# Tuning a minibinder against an Actinospica anti-sigma factor

An aspartate sits at the heart of this site on an anti-sigma factor from Actinospica, where both helices of a 65-residue minibinder reach it. Around it lies a mixture of charged and hydrophobic side chains.

Target sequence: MAELIVLADKDYLALARTSAMQVATLLDLPLPEVADLRLAVDEACTSFLVAAPGRRIEPAEVTGAKLRLCYDRYPDRLEVVVRSEAPPMWPAQYEIGWEVLRAAVGQVRADVVDGIGILTLVMPLPN

Starting binder: SRYTEEEVQFYREGYYRALAAFGAARGRDPAEREAQLWEIKREVRREHRAFRRENRRRRGLPPPR

A model of the two together, with the target as the first chain:
Amino acid sequence: MAELIVLADKDYLALARTSAMQVATLLDLPLPEVADLRLAVDEACTSFLVAAPGRRIEPAEVTGAKLRLCYDRYPDRLEVVVRSEAPPMWPAQYEIGWEVLRAAVGQVRADVVDGIGILTLVMPLPN
Amino acid sequence: SRYTEEEVQFYREGYYRALAAFGAARGRDPAEREAQLWEIKREVRREHRAFRRENRRRRGLPPPR
Repeated sequence: MAELIVLADKDYLALARTSAMQVATLLDLPLPEVADLRLAVDEACTSFLVAAPGRRIEPAEVTGAKLRLCYDRYPDRLEVVVRSEAPPMWPAQYEIGWEVLRAAVGQVRADVVDGIGILTLVMPLPN
Repeated sequence: SRYTEEEVQFYREGYYRALAAFGAARGRDPAEREAQLWEIKREVRREHRAFRRENRRRRGLPPPR
């Protein structure tokens, strides 16, 4: 239903948070779930921007790295897929964020394909 | 789950406090506001790691990695 692409940099997280709030509002979610989706999208994006201990991440202005968010509505759920270049040790370097994400949206899957991290959030919807 | 509900809730509440503090910083340059939020989020992660370490100690478990 919607896609957002921004530079993979903390300065663009406000747009990601806003997109999550707008999608949740379009779906007429209760305010607590709007807040939960906002938190989940912020954490999901942040996981790509936080370096593992002893490592650093090159600025996205130099590498051209992007965050790509895709929102897809289904009769029983909202799926949010966040894609970016996987930092070293992703997703393992960000484990506490995983539990927060699962508490906020229900299901979380993380995969790495050809150096691209793919984080899938599944939020149940009433149908 | 590797984390107790108490540990998850502590982090979630800390994160919501960070977002509230971000809203209170309205009227500043947007880039400065985002940098401030980023630093607050780093502090929340640090506080959570300390809370989890203490929580595991009370339970007689080894410290996390």

All structures and binding outcomes here are computed predictions rather than measurements. Each candidate makes its swaps in the running best, which at first is the starting binder.

## Candidate 1: p.Tyr11Trp and p.Tyr15Arg

For p.Tyr11Trp with p.Tyr15Arg, the predicted call is worse. On the binder's first helix, Tyr11 hydrogen-bonds to target Glu43 and rests against Ile96 and Val100, while binder Tyr15 lies over target Leu39 and hydrogen-bonds to Asp42, the central aspartate. The variant cannot be placed reliably. At least one tyrosine probably matters, but the pair doesn't tell us which.

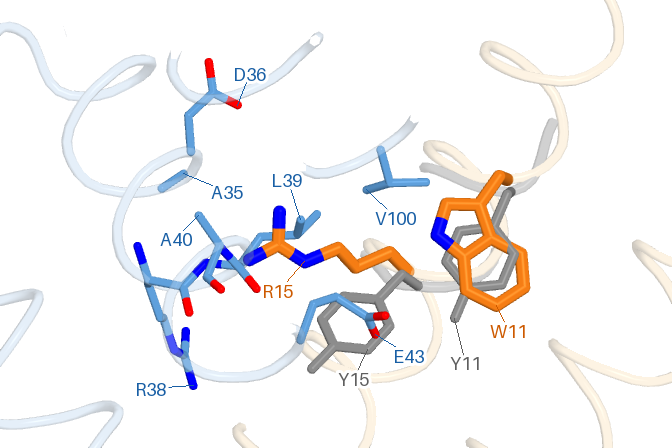
Swaps p.Tyr11Trp and p.Tyr15Arg laid onto the earlier pose, with old side chains gray, new ones orange and target residues, including Leu39, Glu43 and Val100, blue. Only one of the repeated predictions is pictured each time, with dashes for its possible hydrogen bonds; the text counts only contacts that most of the models share.

## Candidate 2: p.Lys41Met

In complex with the target, p.Lys41Met is predicted to bind less favorably than the running best. Lys41, on the binder's second helix, forms a salt bridge with target Asp42 and a hydrogen bond with Thr46. Methionine has similar reach but no charged amine, which may be why no dependable pose emerges.

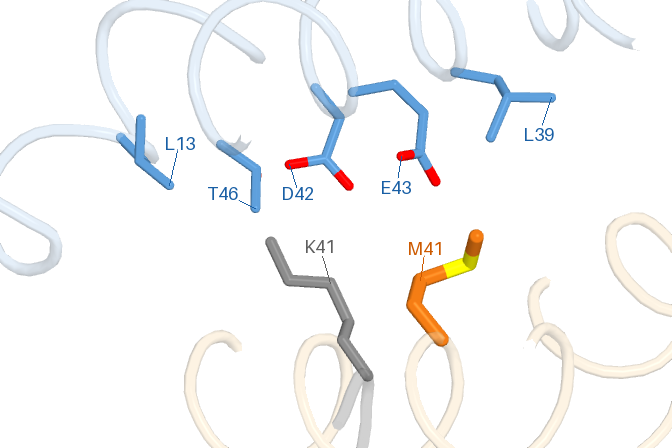
Swap p.Lys41Met beside target Asp42, Glu43 and Thr46.

## Candidate 3: p.Arg2Lys

By the model's prediction, p.Arg2Lys binds about as well as the running best. Arg2, in the binder's opening loop, pairs with target Glu95, whereas lysine finds no lasting partner. That salt bridge therefore looks dispensable. The swap is not kept.

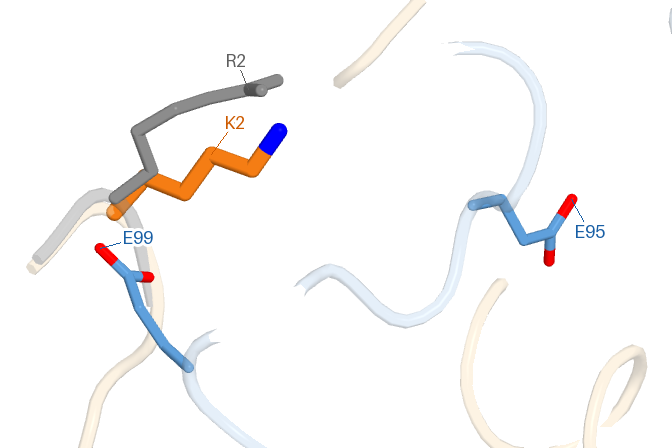
Swap p.Arg2Lys with target Glu95 and Glu99.

## Candidate 4: p.Tyr16Arg

The p.Tyr16Arg swap is expected to leave the binder far better able to bind. On the first helix, Tyr16 leans on target Ala35 and Leu39 and hydrogen-bonds to Asp36; arginine only grazes Leu39. Elsewhere, binder Tyr3 gains a hydrogen bond to target Glu95, and binder Arg12 settles against target Val100 and Ala103. Removing the ring perhaps lets the helix seat better. This becomes the running best.

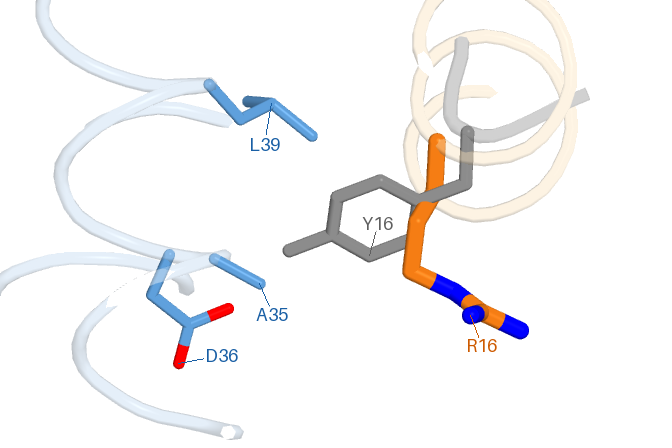
Swap p.Tyr16Arg near target Ala35, Asp36 and Leu39.

## Candidate 5: p.Val8His and p.Arg16Leu

With p.Val8His and p.Arg16Leu, the binder loses predicted affinity. Val8, early in the first helix, fits against target Glu99 and Val100; histidine meets Ala103 and Ala104 instead. Binder Leu16 only brushes target Arg38. Binder Arg12 loses its new packing, and binder Tyr15 loses a hydrogen bond to the backbone of target Glu43. The helix seems to shift, though either swap could be responsible.

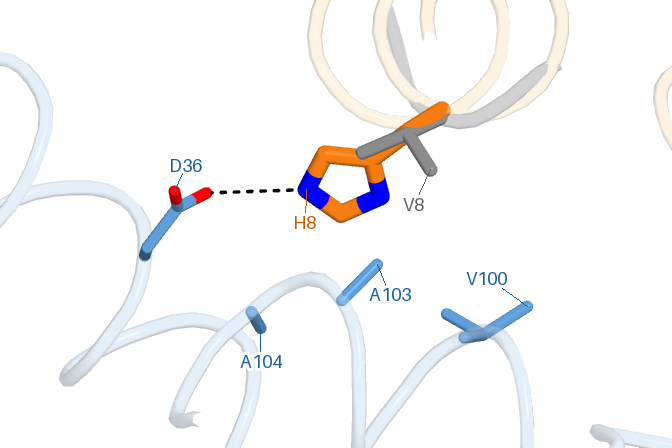
Swap p.Val8His near target Val100, Ala103 and Ala104, with the old binder laid onto the new pose.

## Candidate 6: p.Arg2Glu and p.Arg45His

For p.Arg2Glu with p.Arg45His, the computed verdict is worse. Glutamate gives up the binder loop's salt bridge to target Glu95 and may be repelled by it. On the second helix, position 45 trades faint contact with target Thr46 and Tyr94 for faint contact with Ile96. Binder Arg16 gains a salt bridge to target Asp36, but binder Tyr15 again loses its backbone bond. The two swaps' effects can't be separated.

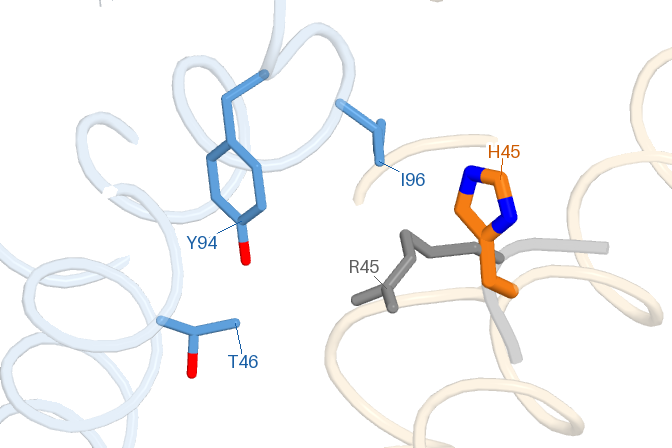
Swap p.Arg45His among target Thr46, Tyr94 and Ile96.

## Candidate 7: p.Val8Tyr

In the modelled complex, p.Val8Tyr binds far less favorably than the running best. The binder adopts a different pose: position 8 leaves target Glu99 and Val100 to lie against Arg17, Arg38 and Leu39 and hydrogen-bond to Asp42. The ring probably doesn't fit where valine sits, so these new contacts come at the expense of the original arrangement.

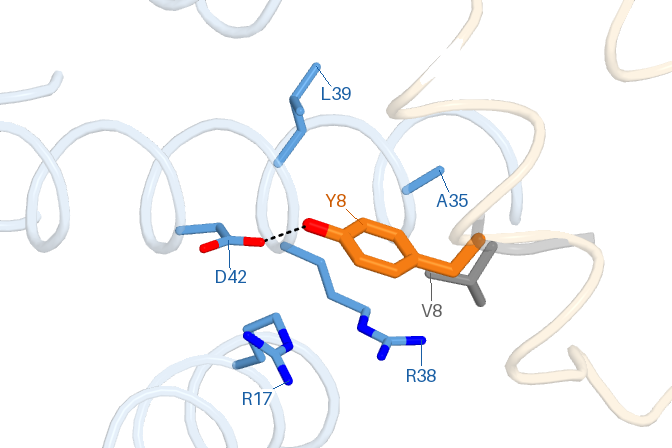
Swap p.Val8Tyr with target Arg17, Arg38, Leu39 and Asp42, the old binder laid onto the new pose.

## Candidate 8: p.Gly23Asp

The model predicts p.Gly23Asp to be a stronger binder than the running best. Glycine, further along the first helix, has no stable target contact, while aspartate reaches target Arg38 in a salt bridge, a plausible source of the gain. Binder Arg16 also pairs with target Asp36, though binder Glu34 stops resting on target Asp11. The swap is carried forward.

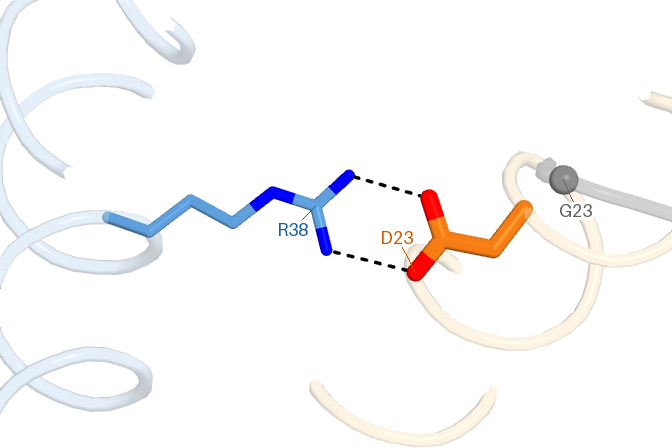
Swap p.Gly23Asp beside target Arg38.

## Candidate 9: p.His48Phe

The p.His48Phe swap is predicted to leave the binder about as able to bind as before. Either ring on the second helix rests against target Ile96, so extra hydrophobicity apparently adds little. Histidine stays.

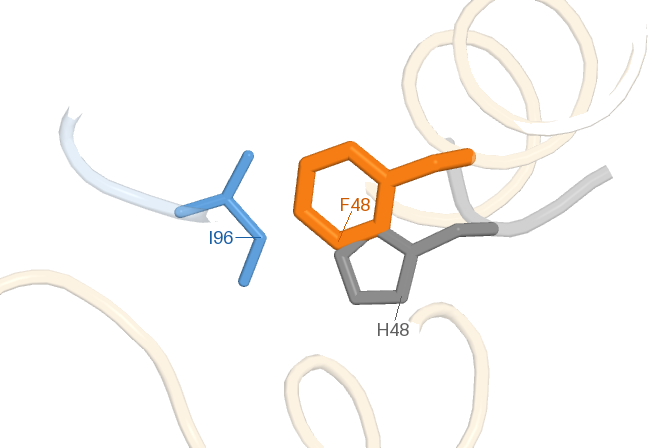
Swap p.His48Phe next to target Ile96.

## Candidate 10: p.Val8Met

The p.Val8Met variant roughly keeps its computed affinity. Methionine retains contact with target Glu99 but not Val100. Its flexible chain can presumably adapt where a rigid ring cannot. The running best is unchanged.

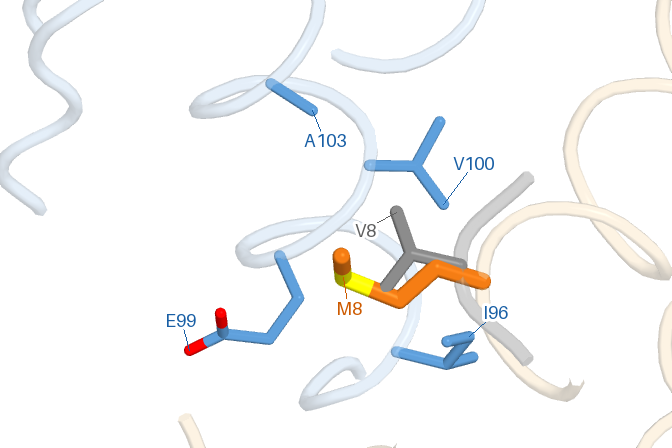
Swap p.Val8Met near target Glu99 and Val100.

## Candidate 11: p.Lys41Tyr and p.His48Phe

For p.Lys41Tyr with p.His48Phe, the predicted call is far worse. No trustworthy pose remains. Since p.His48Phe alone is neutral and preserves the contact with target Ile96, suspicion falls on position 41, where tyrosine adds bulk and cannot form lysine's salt bridge to target Asp42.

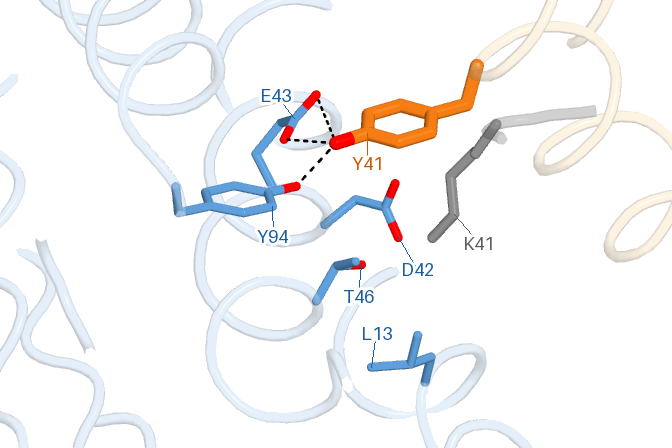
Swap p.Lys41Tyr with target Asp42, Thr46 and Tyr94.

## Candidate 12: p.Glu5Pro

In the modelled complex, p.Glu5Pro binds about as favorably as the running best. Neither residue holds a contact with the target. Position 5 lies near the start of the binder's first helix, where proline is often tolerated. It is not adopted.

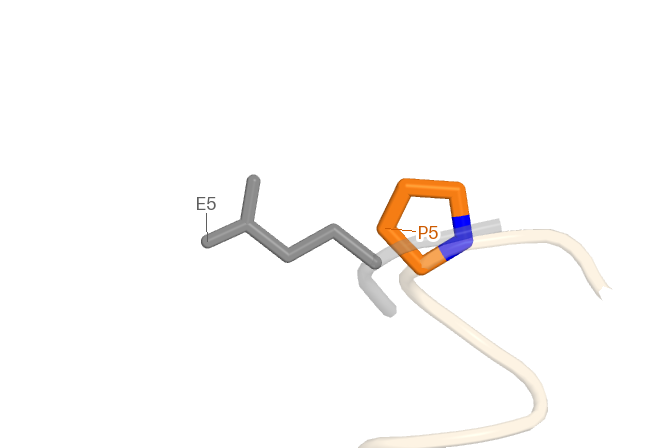
Swap p.Glu5Pro, with no target residue close enough to draw.

## Candidate 13: p.Glu34Tyr

By the model's prediction, p.Glu34Tyr is a far weaker binder than the running best. Glu34, on the binder's second helix, touches target Lys10 and forms a salt bridge with Arg17, despite lying near the like-charged Asp42. With tyrosine, the binder's placement becomes uncertain. Lost charge or added bulk could explain that.

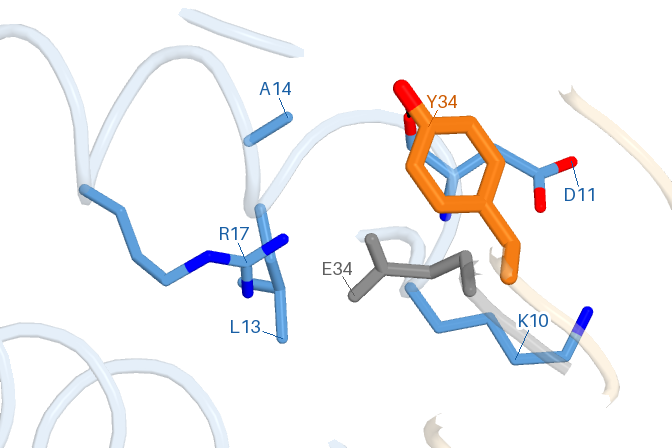
Swap p.Glu34Tyr near target Lys10, Asp11 and Arg17.

## Candidate 14: p.Arg12His and p.Lys41Tyr

Together, p.Arg12His and p.Lys41Tyr are expected to leave the binder far less able to bind. In the running best, binder Arg12 pairs with target Asp36 and leans on Val100, while binder Lys41 pairs with target Asp42. The variant has no convincing pose. Because p.Lys41Tyr already features in a large loss, this says little about position 12 alone.

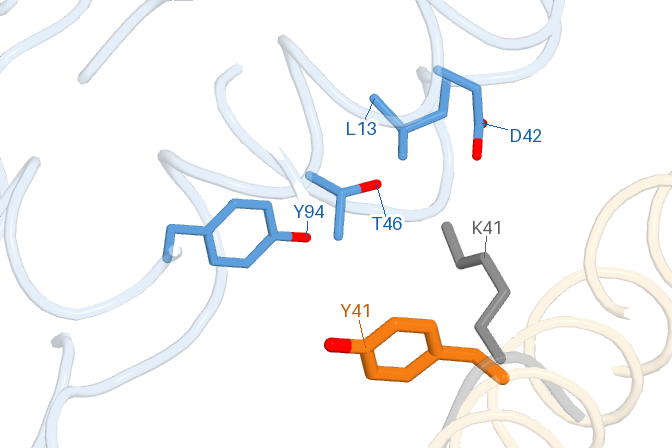
Swap p.Lys41Tyr laid onto the earlier pose, near target Leu13, Asp42 and Thr46.

## Candidate 15: p.Glu34Leu

The p.Glu34Leu variant loses a great deal of predicted affinity. Leucine cannot replace the salt bridge to target Arg17, and again the complex is poorly defined. As leucine is much closer to glutamate's size than tyrosine is, missing charge is the likelier explanation for both results.

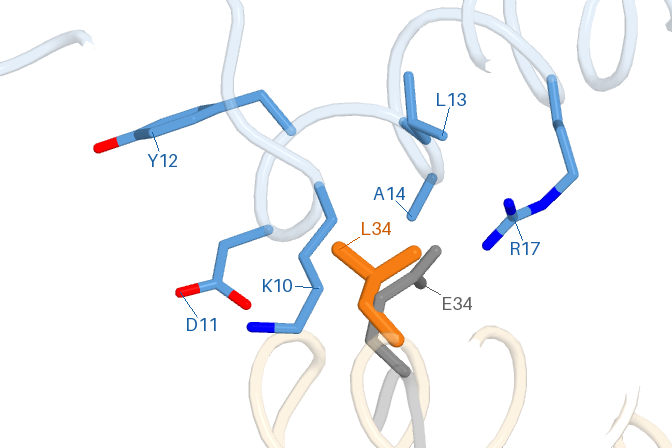
Swap p.Glu34Leu laid onto the earlier pose, near target Lys10, Ala14 and Arg17.

## Candidate 16: p.Val8Ile and p.Arg16Glu

For p.Val8Ile with p.Arg16Glu, the computed verdict is far better. Isoleucine keeps valine's contacts with target Glu99 and Val100 and may fill the space more snugly. Yet glutamate replaces a salt bridge to target Asp36 with a nearby like charge, and binder Tyr3 loses its packing against target Glu99. The contacts don't explain the gain, and neither swap is tested alone. Both are carried forward.

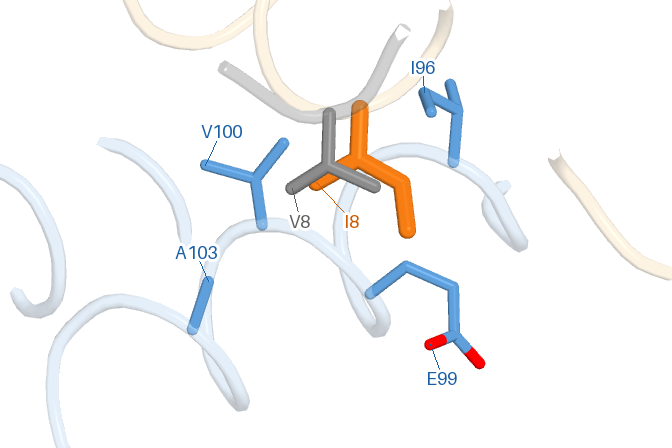
Swap p.Val8Ile among target Ile96, Glu99, Val100 and Ala103.

## Candidate 17: p.Phe22Ile

In complex with the target, p.Phe22Ile is predicted to bind less favorably than the running best. Phe22, on the binder's first helix, only skims target Arg17 and Arg38, and isoleucine makes no consistent contact. Binder Glu34 gains packing against target Asp11 and Ala14, and binder Lys41 is no longer close to target Arg17, but binder Trp38 loses contact with target Leu13. The phenyl ring may help position the second helix, and it stays.

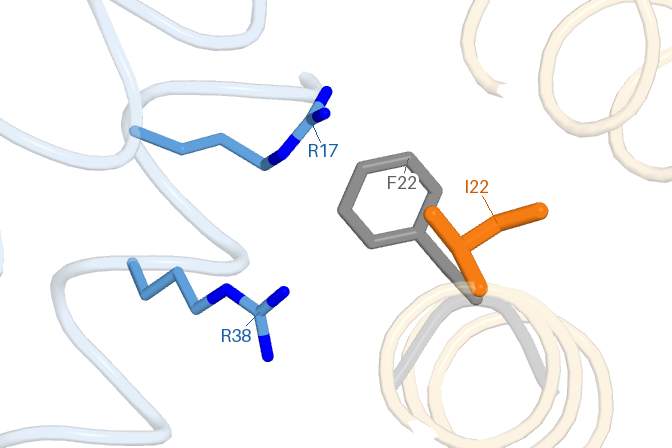
Swap p.Phe22Ile beside target Arg17 and Arg38.

## What this target wants

The overall best is candidate 16, which carries p.Val8Ile, p.Tyr16Glu and p.Gly23Asp relative to the start. It is predicted to bind far better than the starting binder, with a confidently modelled interface.

Final binder: SRYTEEEIQFYREGYERALAAFDAARGRDPAEREAQLWEIKREVRREHRAFRRENRRRRGLPPPR

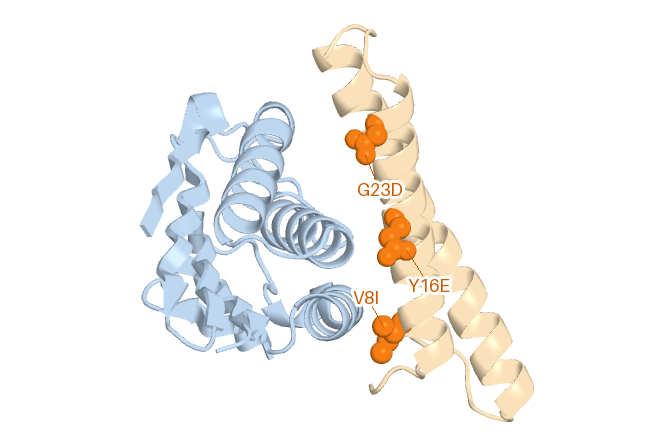
The final complex, with the target pale blue, the binder pale orange and side chains that differ from the start as orange spheres.

The predictions favor complementary charges at specific places: binder Lys41 facing target Asp42, binder Glu34 facing target Arg17, and binder Asp23 facing target Arg38. They also favor keeping the binder's Tyr11 and Tyr15 pair, which combines ring packing with hydrogen bonds to target Asp42 and Glu43. Binder Arg12 pairs with target Asp36, and binder Trp38 covers target Lys10, Leu13, Thr46, Leu49 and Val50, though no candidate isolates either residue's contribution.

At binder position 8, the predictions favor an aliphatic side chain against target Glu99 and Val100. At position 16, arginine outperforms tyrosine and the best design has glutamate, which suggests a flexible polar residue more than a particular charge. Binder positions 2, 5 and 48 tolerate their single swaps without benefit. The changes to avoid, on these predictions, are rings at position 8, uncharged residues at 34 or 41, and trading the ring at 22 for isoleucine.